The target was the head decoration protein from Pseudomonadota.

Target sequence: MKASFSTETHTPDSLIAGNAHLLVARKVTIDAGVLPRGAVLGKITSGGKYILSLQAADDGSQTPDAILAEPVDASGGDVVALAYFRGDFNTNALTIGTGHTAASITEGLRAKGITLITAQAA

Starting minibinder: QKSMNFSPNGNMTAEMVESQVDSFIKKGDIERAKKYLMAIYKGLVEEGSENAEVALEMYEKVVKLS

Backbone model:
């Protein structure tokens, strides 16, 4: 009999690196763009909306603050979407905005309770 | 034809950048679109990416809207 593998028992989540019971998620308003799950978001100080964090931004969103939990399309206007504010995430599954690197954002995110894990190749 | 990547880990595409810019333009926020593209440009220059020129071209197109 061919062994029946269930991907449910052994398939790792591409974004969540573990400790899923410790995730803290909240809804945020996404201000712009079409973004995938795993996008690293920063908060715009004025108004508190979220966008992809770019290192050279100057509106507050240059500081990574949350990880997008579901894909969004805010290209036609603001969209409310779920974002993680605490948790352990696979670094290789993130969408990291221009100017940032995994190394450059690790400590700031850790201070917020977001831990980046570099998963070993399977 | 350009297959462009705007991040060091390969997960940020030109289409994502265009979608962000389009969002700002549709809101009438031309200045935010310009600032967003300048942030992209600066990051690409820091990385030494040839895609910095593409970001600058996008920036110049947005400037013409203001």
């Amino acid at each position: 009999m061919k062994a029946s593998f269930s991907t449910e028992t052994h398939t790792p989540d591409s974004l969540i690196a573990g400790n899923a019971h410790l995730l803290v998620a909240r809804k945020v308003t996404i201000d712009a763009g079409v973004l995938p799950r795993g996008a690293v978001l920063g908060k715009i100080t004025s108004g508190g909306k979220y966008i992809l964090s770019l290192q050279a931004a100057d509106d507050g969103s240059q500081t990574p603050d949350a990880i997008l939990a579901e894909p969004v399309d805010a290209s036609g206007g603001d969209v409310v979407a779920l974002a993680y504010f605490r948790g352990d995430f696979n670094t290789n599954a993130l969408t990291i905005g221009t100017g940032h690197t995994a190394a450059s954002i690790t400590e700031g995110l850790r201070a917020k309770g977001i831990t980046l894990i570099t998963a070993q190749a399977a | 034809q350009k297959s462009m990547n705007f991040s060091p880990n390969g997960n940020m595409t030109a289409e994502m950048v265009e979608s962000q810019v389009d969002s700002f333009i549709k809101k009438g926020d031309i200045e935010r679109a310009k600032k967003y593209l300048m942030a992209i440009y600066k990051g690409l220059v820091e990385e030494g990416s040839e895609n910095a020129e593409v970001a600058l071209e996008m920036y110049e197109k947005v400037v013409k809207l203001s």

Nothing was tested in the laboratory: all structures and effects on binding were computed.

The first step gave the binder tyrosine in place of Met16, phenylalanine in place of Lys26 and tryptophan in place of Tyr36. Predicted binding was reduced. Tyr16 kept target Pro36 but traded Thr95 for Val34, Phe26 found no stable partner, and Trp36 lay against target Leu54 as tyrosine had. The added bulk apparently bought little, and the starting design remained the current lead.

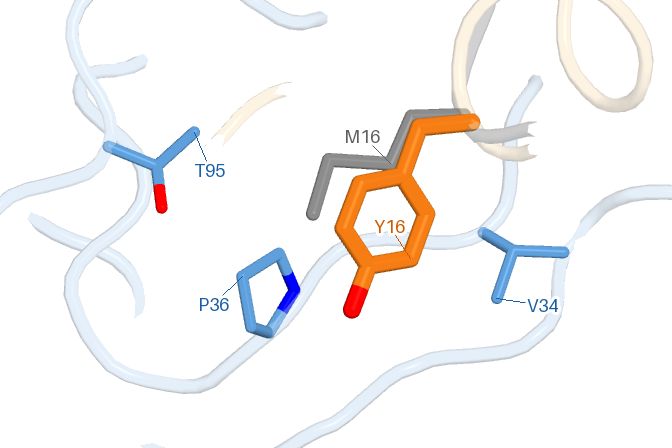
Tyrosine in place of Met16 near target Val34, Pro36 and Thr95, with the old side chain gray, the new one orange and the target blue. These views use one predicted model apiece and draw its polar contacts as dashes; the text goes by what most predictions agree on, which may be fewer bonds.

Methionine in place of Gln20, arginine in place of Lys26 and serine in place of Lys35 came next. This variant ranked higher and became the current lead. In the first helix, Met20 gave up a hydrogen bond to target Gly33 but reached the hydrophobic Leu52, and Arg26 hydrogen-bonded to the backbone of target Ser75, which lysine had only grazed. These gains may have outweighed the salt bridge lost between binder position 35 and target Asp58.

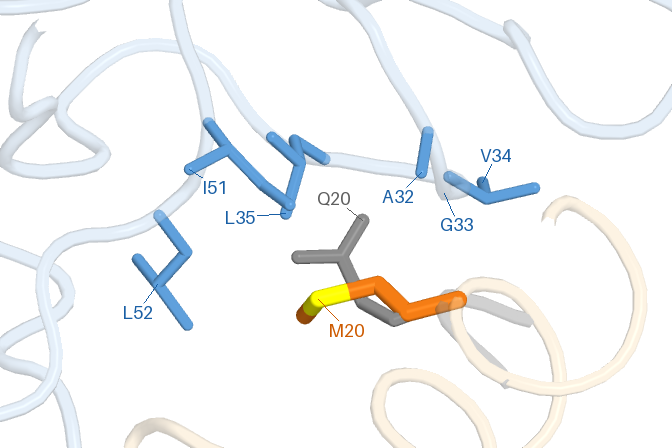
Methionine in place of Gln20, with target Ala32, Gly33, Ile51 and Leu52.

With valine in place of Asn9, in the binder's N-terminal loop, predicted binding was essentially unchanged. Valine could not keep asparagine's hydrogen bond to the backbone of target Leu94, suggesting that this bond was dispensable. The mutation was not kept.

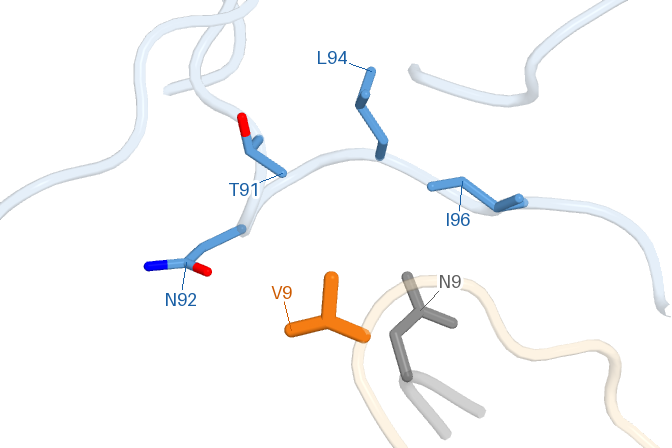
Valine in place of Asn9, with target Thr91, Leu94 and Ile96.

The following step combined alanine in place of Pro8, glycine in place of Asn11 and leucine in place of Phe24. It was superior by the score and supplied the new lead. All three residues lost contacts: Ala8 left target Thr101, Gly11 lacked the hydrogen bond to target Leu94, and Leu24 kept target Ala32 but not Ile51. Binder Tyr36, however, gained packing and a hydrogen bond with target Asp59, so the smaller residues may have let the binder settle differently.

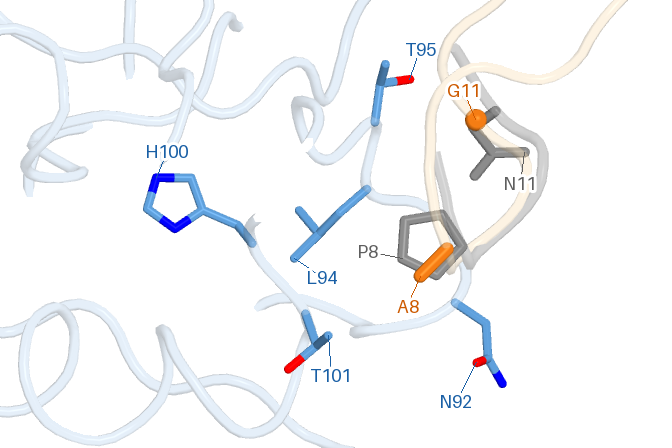
Glycine in place of Asn11 and alanine in place of Pro8, with target Leu94, Thr95 and Thr101.

Isoleucine in place of Arg32, in the second helix, was expected to reduce affinity sharply and was rejected. The salt bridge to target Asp31 disappeared with nothing to replace it, and binder Arg26 lost its bond to target Ser75. The aspartate probably needed a positive partner here.

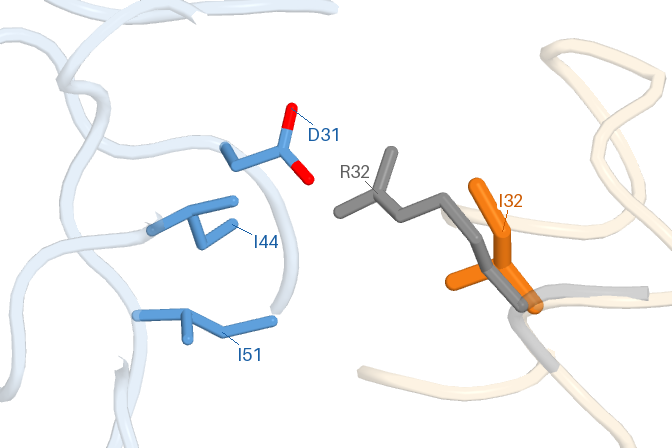
Isoleucine in place of Arg32, with target Asp31, Ile44 and Ile51.

Aspartate in place of Asn9 ranked level with the current lead, which was retained. Where asparagine now made only glancing contacts, aspartate rested on target Thr101 and hydrogen-bonded to the backbone of Ala102. As with valine, the side chain at this position seemed to matter little.

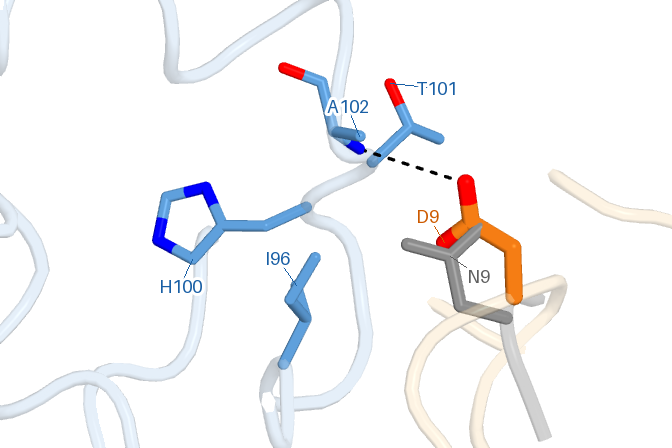
Aspartate in place of Asn9, with target Thr101 and Ala102.

A variant with aspartate in place of Lys27, aspartate in place of Ser35 and phenylalanine in place of Tyr36 ranked far lower and was dropped. Lys27 had formed salt bridges with target Asp31 and Asp78, whereas neither new aspartate held a contact. Phe36, lacking the hydroxyl, kept target Leu54 but lost Asp59 and Ile51. Negative charge likely suited this acidic surface poorly, although the three effects could not be separated.

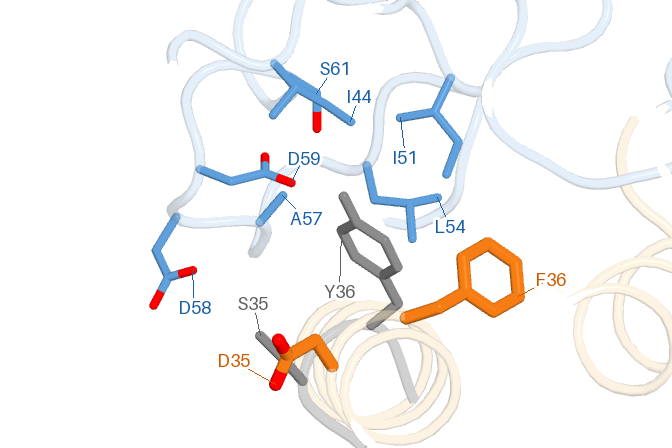
Phenylalanine in place of Tyr36 and aspartate in place of Ser35, with target Ile51, Leu54, Asp58 and Asp59.

Lysine in place of Arg32 left predicted binding about the same, and arginine stayed. The salt bridge to target Asp31 survived. Taken with the isoleucine result, this suggested that the charge mattered more than which residue carried it.

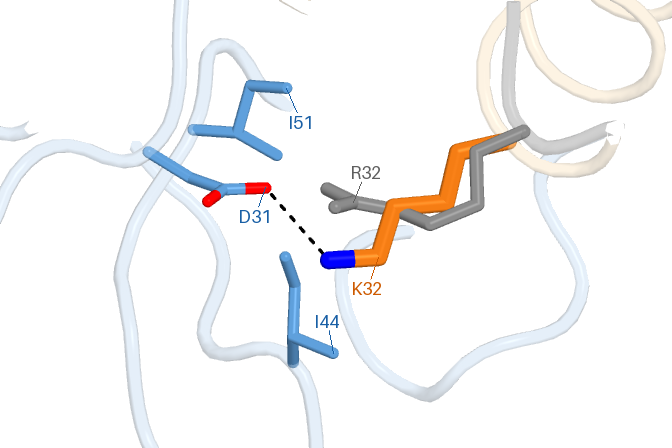
Lysine in place of Arg32, with target Asp31, Ile44 and Ile51.

The next step introduced alanine in place of Ser7, alanine in place of Ser23 and tryptophan in place of Gly43. Predicted binding was greatly reduced, so none was kept. The alanines removed hydrogen bonds to the backbone of target Ile96 and Gly33, respectively. Trp43 lay against target Thr98 and Gly99 but may have wedged the second helix away, since binder Ala39 lost target Leu54 and binder Leu44 lost target Thr98.

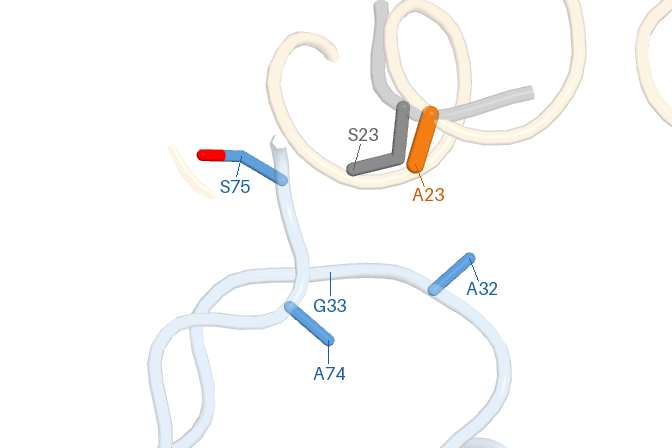
Alanine in place of Ser23, with target Ala32, Gly33, Ala74 and Ser75.

Glutamate in place of Ser19, lysine in place of Leu24 and proline in place of Ser35 proved far inferior by the score and were discarded. The complex could not be modelled reliably, leaving the new contacts unknown. Ser19 had hydrogen-bonded to the backbone of target Val34, and Leu24 had rested on target Ala32. Charged residues may have fitted these close contacts badly, and proline may have disrupted the second helix.

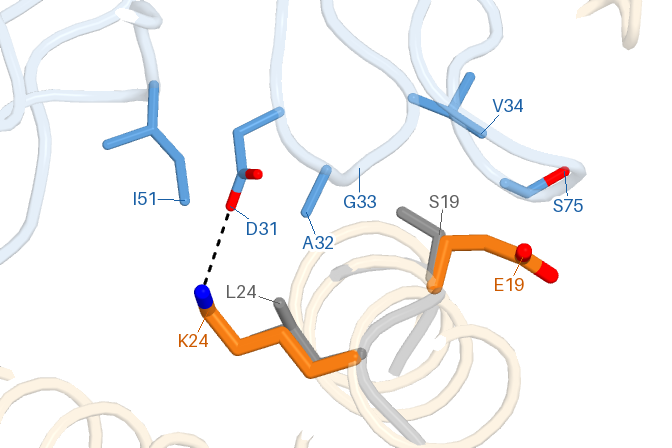
Glutamate in place of Ser19 and lysine in place of Leu24, with target Ala32, Gly33 and Val34.

Methionine in place of Ala8, lysine in place of Ser23 and lysine in place of Glu47 also ranked much lower, leaving the lead as it was. Again no dependable binding mode emerged. Ala8 and Glu47 had made little or no contact, so the likeliest cause was the exchange of a small serine, bonded to target Gly33, for a long lysine.

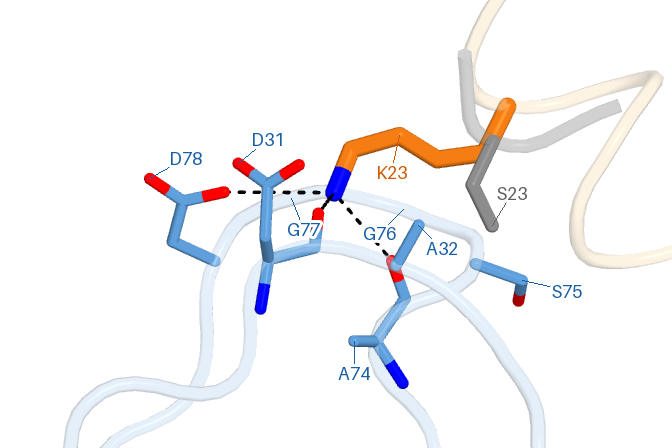
Lysine in place of Ser23, with target Ala32, Ala74, Ser75 and Asp78.

Together, lysine in place of Gly11, lysine in place of Arg26 and lysine in place of Ala39 were expected to reduce affinity, and they were not adopted. Lys11 reached target Ala93 and Thr95, and Lys39 formed a salt bridge with target Asp58. These additions apparently failed to offset the losses: position 39 left target Leu54, Lys26 lacked arginine's bond to target Ser75, and binder Tyr36 no longer packed against target Asp59.

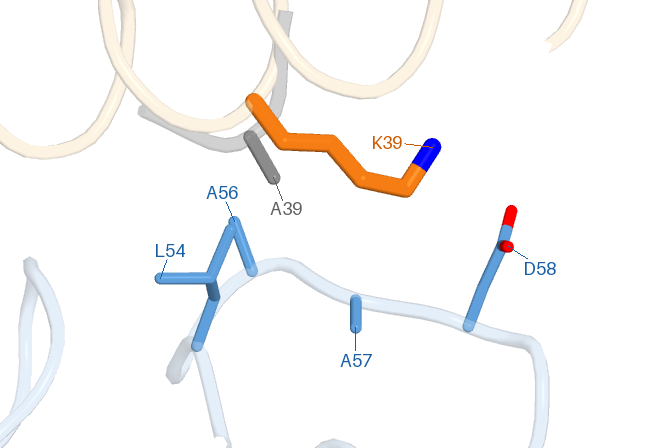
Lysine in place of Ala39, with target Leu54, Ala56, Ala57 and Asp58.

With glutamine in place of Ser19, lysine in place of Ser23 and serine in place of Arg32, the binder ranked far below the current lead, which stood. Its placement was too uncertain to assign contacts. The mutations removed both serines bonded to the target's Gly33–Val34 backbone and the charge facing target Asp31, and any of these could have contributed.

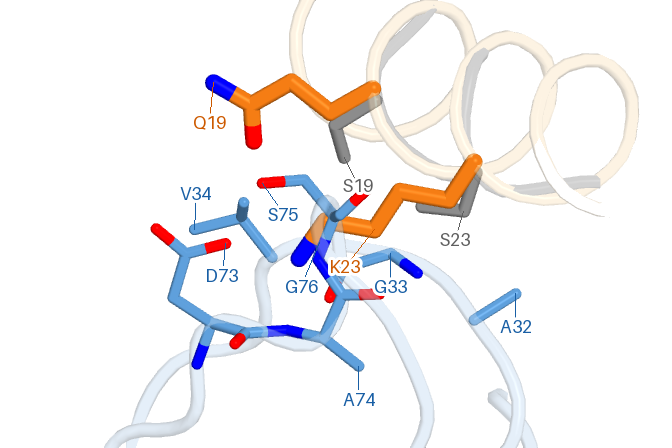
Lysine in place of Ser23 and glutamine in place of Ser19, laid onto the earlier design's pose, with target Ala32, Gly33 and Val34.

Aspartate in place of Gly43, tested alone, greatly reduced predicted binding and was set aside. It pressed against target Thr98 and Gly99, which glycine had only brushed, and binder Ala39 again lost target Leu54. As with tryptophan, there seemed to be too little room for the side chain.

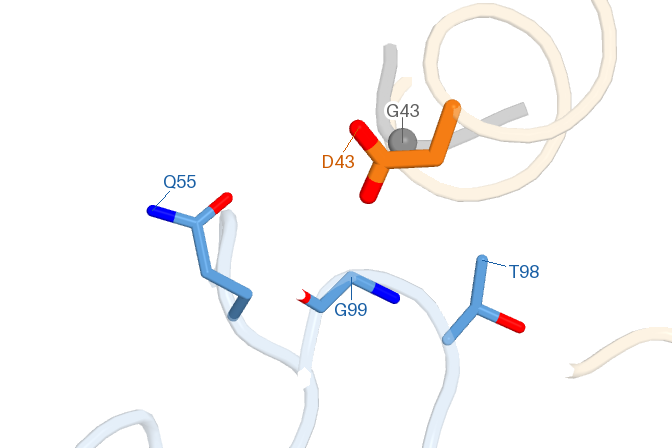
Aspartate in place of Gly43, with target Gln55, Thr98 and Gly99.

Lysine in place of Ala8 was expected to enhance affinity, and this variant became the current lead. Neither residue held a stable contact, and the only gain was binder Ser23 packing against target Ser75, so the contacts did not clearly explain the result.

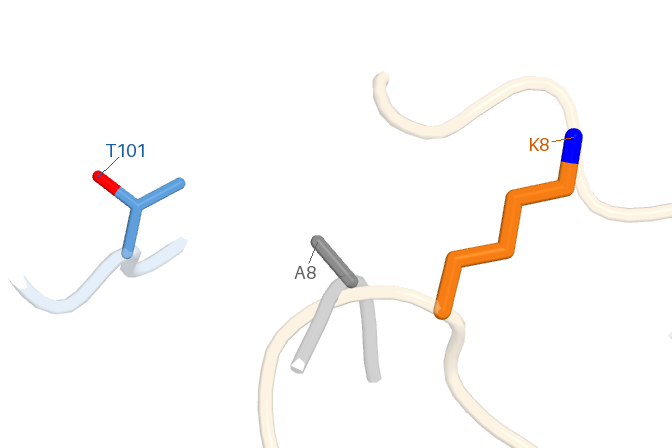
Lysine in place of Ala8, with target Thr101.

Histidine in place of Tyr41, aspartate in place of Gly43 and lysine in place of Leu56 ranked lower and were not carried forward. Binder positions 41 and 56 had no lasting target contact before or after. Asp43 now hydrogen-bonded to target Thr98 and the Ala56 backbone, but binder Ala39 lost target Leu54 and binder Lys42 lost target Ala56, again consistent with crowding.

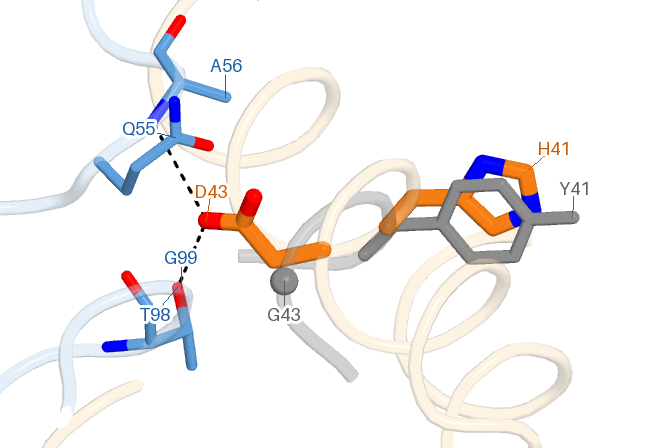
Aspartate in place of Gly43 and histidine in place of Tyr41, with target Ala56, Thr98 and Gly99.

The best design carried Lys8, Gly11, Met20, Leu24, Arg26 and Ser35. It ranked far higher than the starting design, and its interface was predicted with confidence.

Final sequence: QKSMNFSKNGGMTAEMVESMVDSLIRKGDIERAKSYLMAIYKGLVEEGSENAEVALEMYEKVVKLS

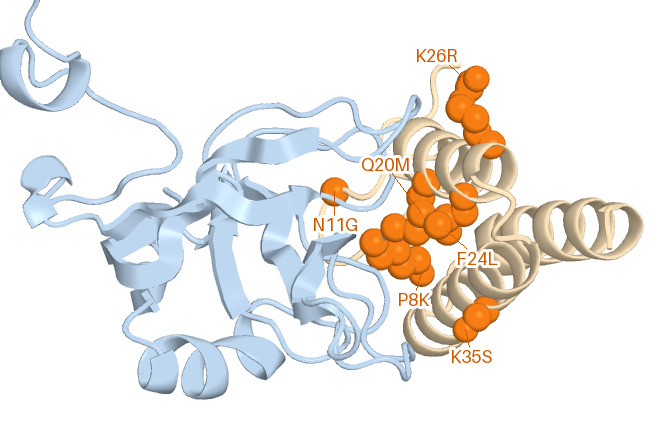
The final complex, with the target pale blue, the binder pale orange and side chains that differ from the start as orange spheres.

Overall, the predictions favored a positive charge at binder position 32, either arginine or lysine, facing target Asp31, and glycine at position 43 beside target Thr98 and Gly99. Combined mutations gave less direct support for Lys27 between target Asp31 and Asp78, small hydrogen-bonding serines at 19 and 23 along the target's Gly33–Val34 backbone, Arg26 at target Ser75, and Tyr36 spanning target Leu54 and Asp59. In the best model, binder Met12, Met16, Met20, Leu24, Ala39 and Ile40 supplied nonpolar packing on target Ala32, Pro36, Ile51, Leu52 and Leu54. In the binder's loop, position 9 was tolerant and position 8 favored lysine over alanine. The predictions disfavored losing positive charge near the target's Asp31, enlarging the two serines, and placing side chains at 39 or 43 that cost the second helix its packing on target Leu54.